Nanobody design against a bacterial tRNA CCA-pyrophosphorylase

The starting design is a nanobody that meets its target, a bacterial tRNA CCA-pyrophosphorylase, mainly through CDR2 and CDR3. Every structure and outcome here is computed, and none has been measured.

Target: MAGHQLLGLGKRDEFLHGLCTPGVRGDGLSVMLWPQPEPTVEDTMTPAGAAPTQICGLSLDDFLVRMEEFHGHASPGVTMGGFMVDAAWRQLGDAPYLNAAVETVVCLPDAVQMLTPCTLGNGFLQVLDWGKFALTLYDRKSLQGARAWLDVSRLEDYPLVANWYLRRPENQAVEKDEVVRAILAGGHGLVRVRPVRMRAGLKDQDKVPTTACPACGEYHPQRQGTLCPACAGQAYYDL

Starting design: EVQLVESGGGVVQPGGSLRLSCVASRISVRLSLIAWYRQTPGNQRDWLATIHFDGWTSYADSVKGRFTVSRDNAKNTVYLQMNSLRPEDTALYYCRDFLRGYWGQGTLVTVSS

Modelled complex:
């Protein structure tokens, strides 16, 4: 029993556990006649010595440092999440009321909170415990969004990434940093992104009236019923 | 209606310093990703530095240690402090709002003897 219970109690979902593990364990002068760059030319005529790969405006080295500082260790899941946030944000564009939704509790919430102003606590990040490795950036007023997920068809070109993502036995012998480097090599090419329209009502309704639990006296949302969840048998602790 | 206005460019001798400013209107630099770029004739715009919403910074290797990006939220302004300037730093300098893709008009920096 210990193995099943421990995986559920003190650790993230076993399906995604290997995706996110503790690391090692991070002016103004007159306009000259120089050509003004055209927005569309940035993608076509890059000379040799092309611009460095970036994640949300960070160099890859600085992204890795920020990841270790924020997440606490090198993580394939947070690294992949970085490219997913970047791809979704580039697709979404102008979003003055930026919000985020992640479809898993593992790694991706940290990628969003590390790279955007959206946090769980400020209410701009919703975490859906579906165990799907996907996220959406959206504007909470226009309801336009961009959903990013992994392109499984491309993962087989990057065996270390595929083995990590699909939780193949081969991944158990591979150092996390090696998987991170493989993800960096695949970069944005591993990610699919698509425009989506958000449905209304995604946010939690926890701002409903509260009432005192008759068993413990603590206040809880009325919609949960007469007893709070702990007193109704859902406590995660013993007294 | 978003506007980014660069200023502070000029002519300076090698080894000198300049401070560029990027004043934003209709957006908050605190909630944006503002980056500095430069362009020489016939070349693509090169990324130089980014400042994130929480003050985290990132630099291109070519300017690391010589350039510093910073922000004053009260003035809605992002700065680029350029020290130990070299002739190859001569360029038209732009700030960019990453989220909106807008570019300013640029400010010219000339480093010459």
């Amino acid at each position: 029993m210990a193995g099943h219970q421990l995986l559920g109690l003190g650790k993230r979902d076993e399906f995604l556990h290997g995706l996110c593990t503790p690391g090692v364990r991070g002016d103004g002068l007159s306009v000259m006649l120089w050509p003004q760059p055209e927005p569309t030319v940035e993608d076509t005529m890059t000379p040799a010595g092309a611009a460095p790969t970036q994640i949300c405006g960070l160099s890859l080295d600085d992204f890795l440092v920020r990841m270790e500082e924020f997440h606490g260790h090198a993580s394939p899941g947070v690294t992949m999440g970085g490219f997913m946030v970047d791809a979704a944000w580039r697709q979404l564009g102008d979003a003055p009321y930026l919000n985020a939704a992640v479809e898993t509790v593992v790694c991706l919430p940290d990628a969003v909170q590390m790279l955007t102003p959206c946090t769980l606590g400020n209410g701009f990040l919703q975490v859906l415990d579906w165990g799907k490795f996907a996220l959406t950036l959206y504007d909470r007023k226009s309801l336009q969004g961009a959903r990013a997920w992994l392109d499984v068809s491309r993962l087989e070109d990057y065996p270390l990434v595929a083995n990590w993502y699909l939780r193949r036995p081969e991944n158990q012998a591979v150092e996390k940093d090696e998987v991170v480097r493989a993800i960096l090599a695949g970069g944005h090419g591993l990610v699919r992104v698509r425009p989506v329209r958000m449905r209304a009502g995604l946010k939690d309704q926890d701002k409903v009236p509260t009432t005192a639990c008759p068993a413990c006296g603590e206040y809880h949302p009325q919609r949960q019923g007469t007893l709070c969840p702990a007193c109704a048998g859902q406590a995660y602790y013993d007294l | 209606e978003v506007q980014l206005v660069e200023s502070g460019g000029g002519v300076v001798q090698p080894g000198g310093s300049l401070r560029l400013s990027c004043v934003a209107s209709r957006i908050s630099v605190r909630l944006s990703l503002i980056a500095w770029y430069r362009q020489t004739p016939g070349n693509q715009r090169d990324w130089l530095a980014t400042i994130h919403f929480d003050g985290w910074t990132s630099y291109a290797d070519s300017v690391k240690g010589r350039f510093t990006v910073s922000r004053d939220n009260a003035k809605n302004t992002v700065y680029l402090q350029m020290n130990s300037l070299r002739p190859e730093d001569t360029a038209l300098y732009y700030c960019r709002d990453f989220l909106r893709g807008y570019w300013g008009q640029g400010t010219l920096v000339t480093v010459s003897s």

Numbering is sequential along each chain, with no antibody scheme applied. CDR2 lies across the target loop running from Gln54 to Ser59 and the helix carrying Asp62 and Arg66, and reaches target Leu115, Thr116 and Pro117. CDR3 sits against target Trp89, Arg90 and Asp94. Each trial mutates the binder and is compared with the baseline, the best design so far.

Trial 1. D54G and F98E replace CDR2 Asp54, which forms a salt bridge with target Arg66, and CDR3 Phe98, which packs on target Arg90. In simulations of the complex, the variant binds far less favorably than the baseline and finds no reliable pose. Glutamate could pair with Arg90, but apparently does not make up for the lost bridge and ring.

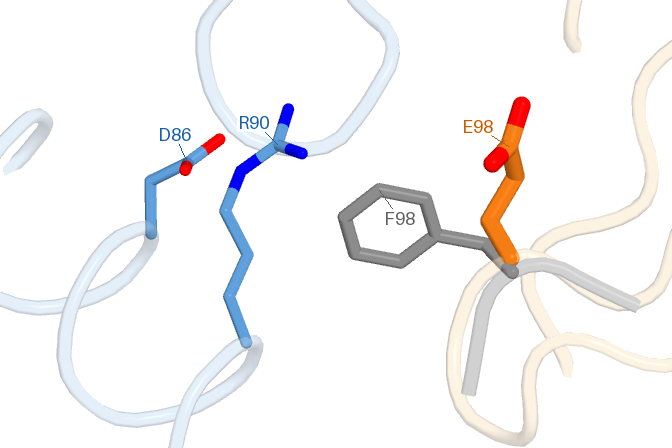
F98E overlaid on the baseline pose near target Asp86 and Arg90, with the old side chain gray, the new one orange and target residues blue. The close-ups each come from a single predicted structure, whose polar contacts are dashed; a bond that most other predictions lack is treated as absent in the text.

Trial 2. H52F and F98D replace Phe98 and CDR2 His52, which hydrogen-bonds to the backbone of target Cys56 and packs on target Cys56, Leu58 and Leu115. If both are applied, binding is predicted to go down sharply, with no dependable placement. Phenylalanine is bulkier than histidine and aspartate is a poor stand-in for a ring, so either could be responsible.

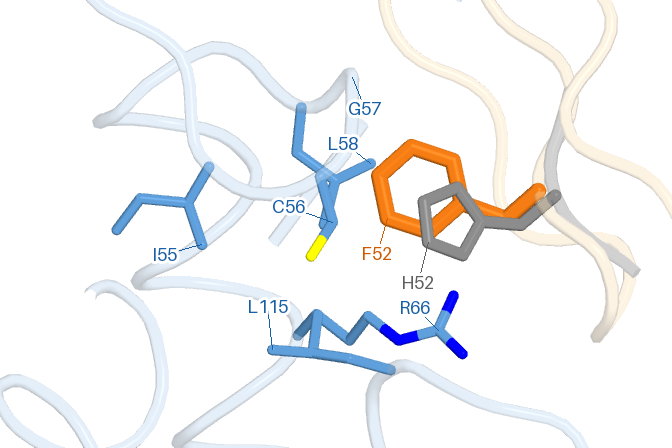
H52F overlaid on the baseline pose near target Cys56, Leu58 and Leu115.

Trial 3. L31V and S58H change CDR1 Leu31, which grazes target Pro117, and CDR2 Ser58, which packs on target Leu58 and Asp62 and hydrogen-bonds to target Ser59 and Asp62. In this binder, the pair greatly reduces predicted binding and leaves the pose uncertain. Histidine may be too large for the serine's niche.

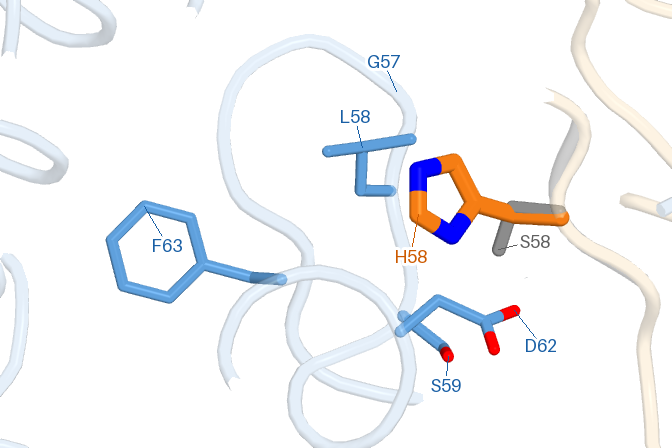
S58H overlaid on the baseline pose near target Leu58, Ser59 and Asp62.

Trial 4. S58Q and R100D replace the same serine and CDR3 Arg100, which forms a salt bridge with target Asp94. The predicted consequence is much weaker binding, without a credible pose. Glutamine may overreach the serine's partners, while aspartate would put like charges together.

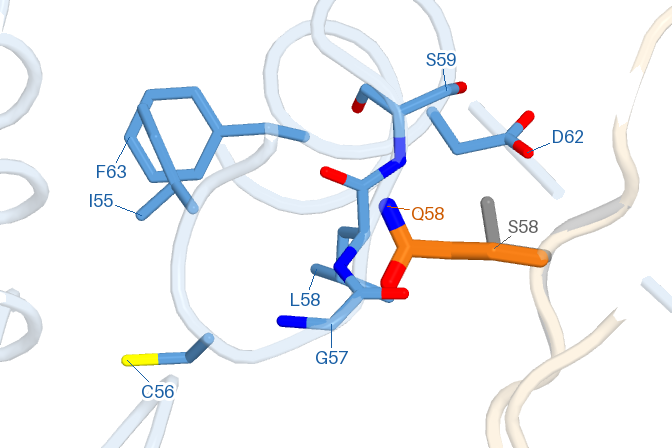
S58Q overlaid on the baseline pose near target Leu58, Ser59 and Asp62.

Trial 5. S58N and Y59G alter Ser58 and its CDR2 neighbor Tyr59, which only brushes target Asp62. Predicted affinity decreases steeply from the baseline, and no clear pose emerges. Even asparagine may crowd position 58, though glycine could also loosen the binder's strand.

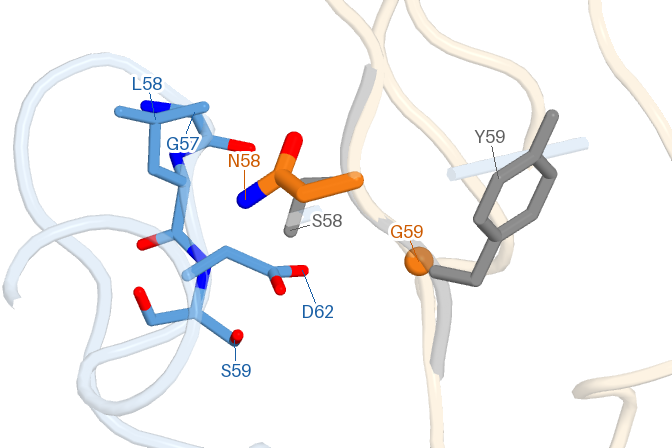
S58N and Y59G overlaid on the baseline pose near target Ser59 and Asp62.

Trial 6. F98M and R100Y replace the CDR3 residues facing target Arg90 and Asp94, respectively. Owing to these mutations, the modelled complex weakens greatly and its arrangement becomes doubtful. A flat ring and a salt bridge go together, so their effects cannot be separated.

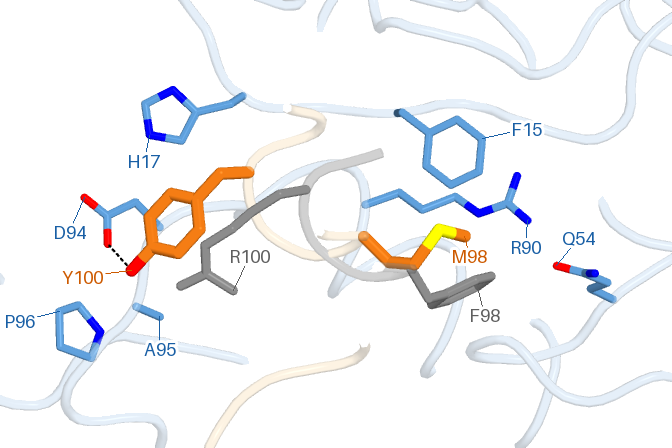
R100Y and F98M with target Arg90, Asp94 and Pro96.

Trial 7. D54I and Y59K replace the binder's partner for target Arg66 and the tyrosine at the edge of target Asp62. In simulations, this variant binds far less favorably, with no trustworthy pose. As in trial 1, losing the salt bridge is a plausible cause, but a second mutation clouds the reading.

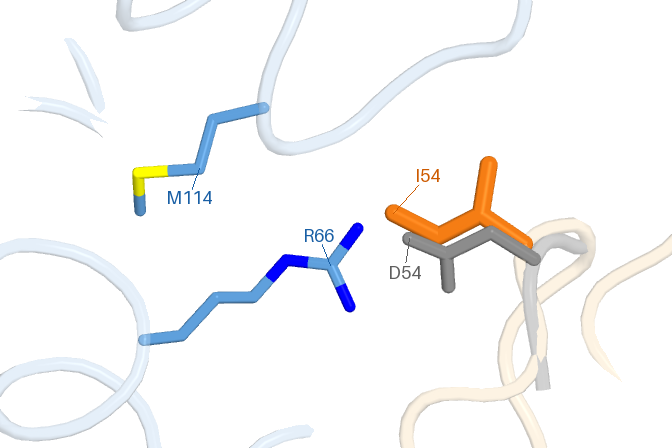
D54I overlaid on the baseline pose near target Arg66 and Met114.

Trial 8. F53M replaces CDR2 Phe53, which packs on target Leu115, Thr116 and Pro117. If it is applied, binding is expected to go down a long way, and the pose is no longer well defined. Methionine is also hydrophobic, so this single mutation suggests that the patch needs the ring's broad, rigid face.

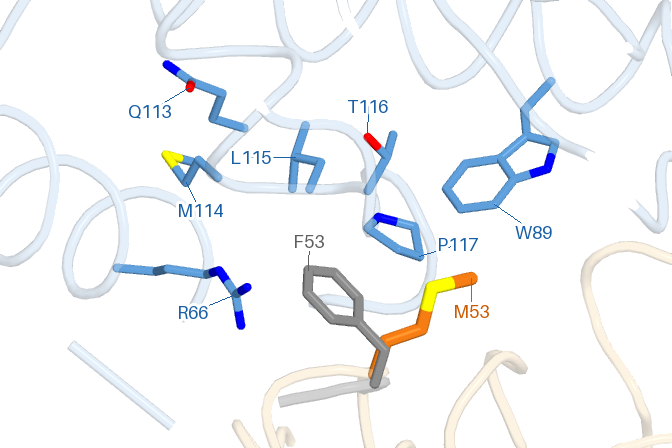
F53M overlaid on the baseline pose near target Leu115, Thr116 and Pro117.

Trial 9. Y59F removes the hydroxyl from Tyr59, whose contact with target Asp62 is marginal. In this binder, the mutation boosts predicted binding and is carried into the baseline. The nanobody adopts a different pose, yet Phe59 still only skims Asp62, so its contacts do not explain the gain.

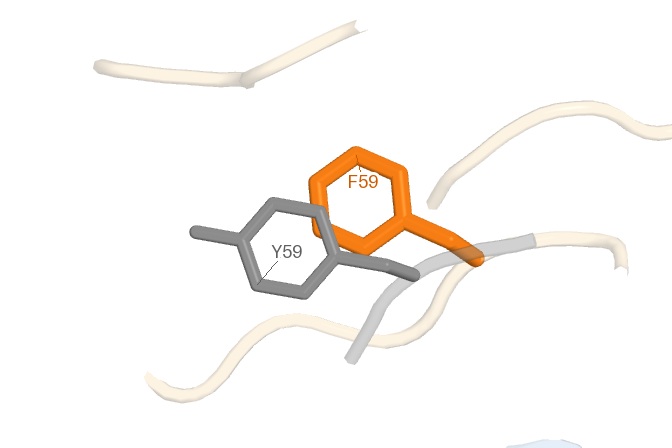
Y59F, with no target residue close enough to be drawn.

Trial 10. L31M and R100I replace Leu31, now without lasting target contact, and Arg100, still paired with target Asp94. The computed consequence is stronger binding, and both mutations join the baseline. The pose changes again: Met31 packs on target Pro117, while Ile100 makes no consistent contact. Methionine's reach may help, though neither mutation is tested alone, and the Asp94 salt bridge appears dispensable.

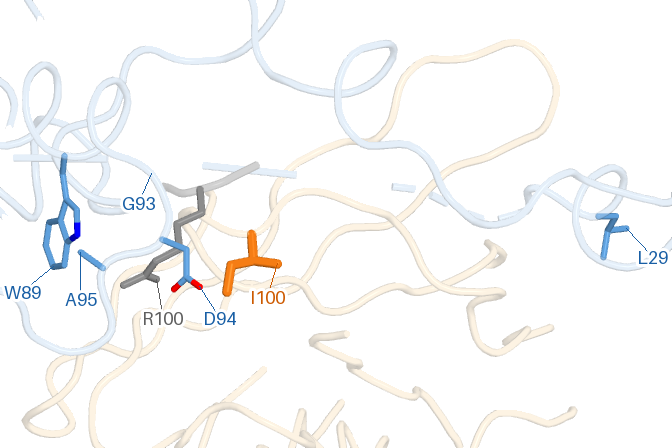
R100I with target Trp89, Gly93 and Asp94.

Trial 11. F53S and F98S replace Phe53, on the target's Leu115 to Pro117 patch, and Phe98, which now packs on target Cys56, Trp89 and Arg90. Predicted affinity falls far below the baseline, with no settled pose. Serine covers little of either surface, and trial 8 suggests that losing Phe53 could be enough.

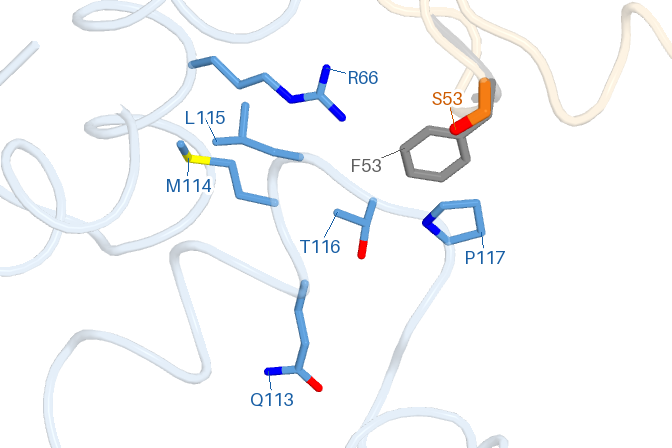
F53S overlaid on the baseline pose near target Leu115, Thr116 and Pro117.

Trial 12. F98G removes that same CDR3 ring, and I100R restores arginine in place of an isoleucine that has no regular partner. Owing to the pair, the modelled complex weakens greatly. Arg100 regains its salt bridge with target Asp94, but Gly98 holds no contact. As the pose shifts, binder Leu33 leaves target Trp89 and binder His52 leaves target Arg66. The bridge apparently cannot offset these losses.

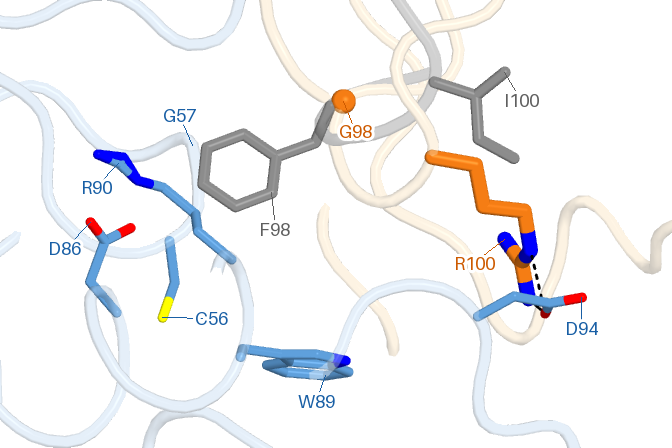
F98G and I100R with target Cys56, Trp89, Arg90 and Asp94.

Trial 13. H52W and G101W replace His52, now hydrogen-bonded to target Arg66 and the Cys56 backbone and packed on target Leu58 and Arg66, and CDR3 Gly101, which has no persistent contact. In simulations, the variant binds far less favorably and cannot be placed reliably. Tryptophan may overfill position 52, or losing glycine may distort CDR3.

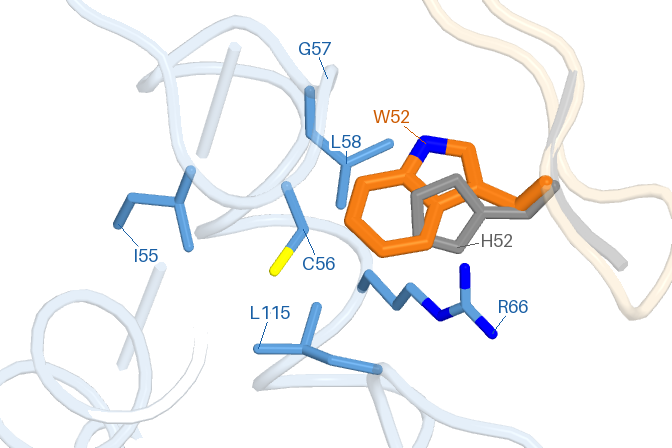
H52W overlaid on the baseline pose near target Cys56, Leu58 and Arg66.

Trial 14. T50I and S58I replace CDR2 Thr50, hydrogen-bonded to the backbone of target Gly57, and Ser58, hydrogen-bonded to target Asp62 and the Ser59 backbone. If both are applied, predicted binding goes down sharply and the pose is unresolved. Isoleucine side chains cannot make these bonds and probably crowd the target loop.

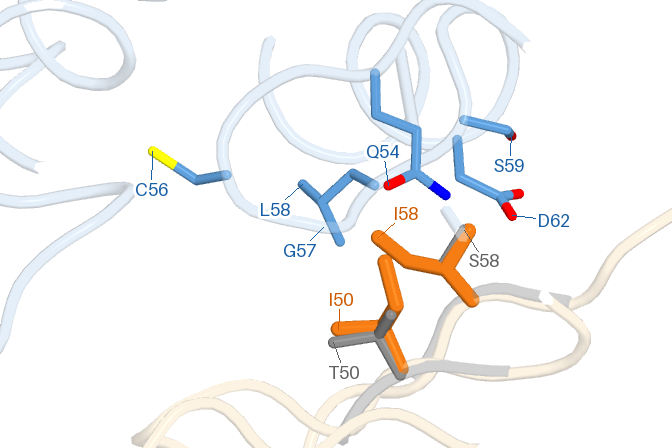
S58I and T50I overlaid on the baseline pose near target Gly57, Ser59 and Asp62.

Trial 15. H52L and F98Y replace His52, lying among target Cys56, Leu58 and Arg66, and Phe98, lying against target Cys56, Trp89 and Arg90. In this binder, the pair boosts predicted binding greatly, and both enter the baseline. In a shifted pose, Leu52 keeps the packing on target Leu58 and Arg66 without histidine's hydrogen bonds. Tyr98 packs on target Gln54, Cys56, Gly57 and Arg90 and hydrogen-bonds to Arg90, while binder Leu99 moves from target Gly93 to Arg90. A better nonpolar fit at 52 and a polar group at 98 may both contribute.

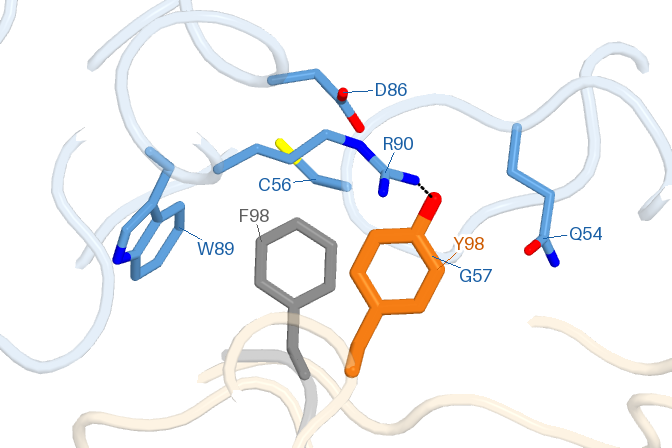
F98Y with target Gln54, Cys56, Gly57 and Arg90.

Trial 16. Y98T replaces the tyrosine spanning target Arg90 and the Gln54 to Gly57 loop. The predicted consequence is roughly preserved binding, and the baseline keeps Tyr98. The pose shifts, and Thr98 hydrogen-bonds to target Arg90 through backbone. Binder Ser32 gains a hydrogen bond to target Asp94 and binder Leu99 regains target Gly93, although binder Asp97 comes near the like-charged Asp94. The new contacts may offset the lost ring, and the result hints that Leu52 matters in the previous gain.

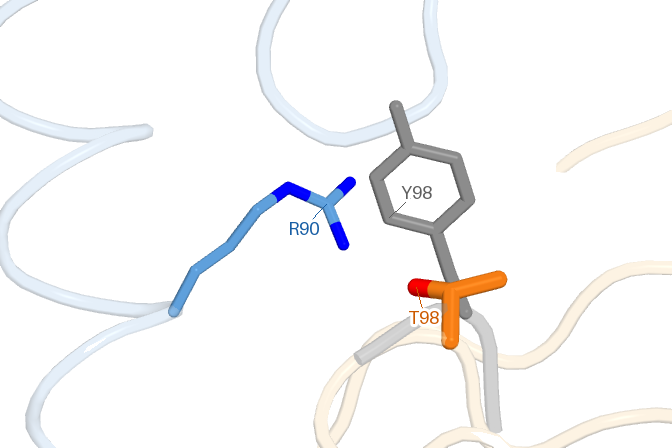
Y98T beside target Arg90, with the old binder laid onto the new pose.

Trial 17. L52Y replaces the leucine packed on target Leu58 and Arg66. Predicted affinity decreases greatly against the baseline, and no convincing pose remains. This single mutation, in line with the phenylalanine and tryptophan variants, suggests that the site has no room for a ring larger than histidine's.

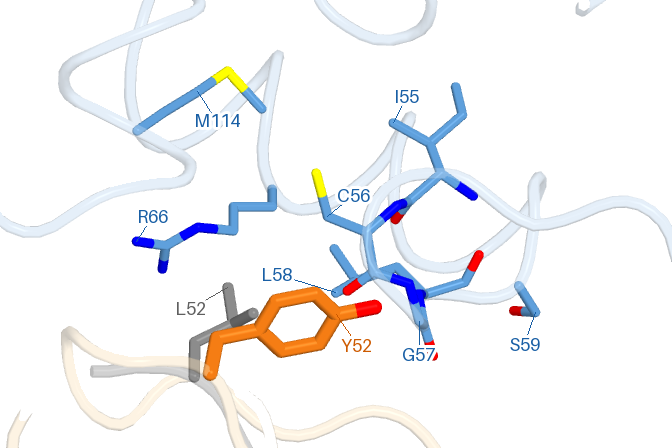
L52Y overlaid on the baseline pose near target Cys56, Leu58 and Arg66.

The best design is that of trial 15, carrying L31M, H52L, Y59F, F98Y and R100I. It is predicted to bind far better than the start, with a confidently modelled interface.

Final design: EVQLVESGGGVVQPGGSLRLSCVASRISVRMSLIAWYRQTPGNQRDWLATILFDGWTSFADSVKGRFTVSRDNAKNTVYLQMNSLRPEDTALYYCRDYLIGYWGQGTLVTVSS

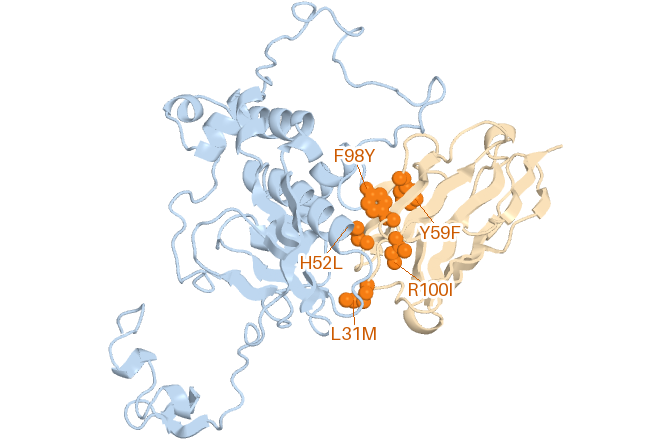
The whole final complex, with the target pale blue, the binder pale orange and side chains that differ from the start as orange spheres.

The predictions favor a binder anchored by CDR2. Single mutations support phenylalanine at 53, against target Leu115 to Pro117, and a compact residue such as leucine at 52, against target Leu58 and Arg66. They also favor phenylalanine over tyrosine at 59, for unclear reasons. On the weaker evidence of paired mutations, the small hydroxyl side chains of Thr50 and Ser58 suit the target loop and Asp62, Asp54 suits target Arg66, and Met31 suits target Pro117.

CDR3 appears more adaptable. Tyrosine and threonine at 98 do about equally well against target Arg90, and position 100 needs no positive charge, with Ile100 packing on target Asp94 in the final model. The predictions argue against large aromatics at 52, losing the ring at 53, enlarging 58 and removing the acid at 54. Acidic residues, glycine, serine and methionine at 98 are also suspect, though each is tested only alongside another mutation.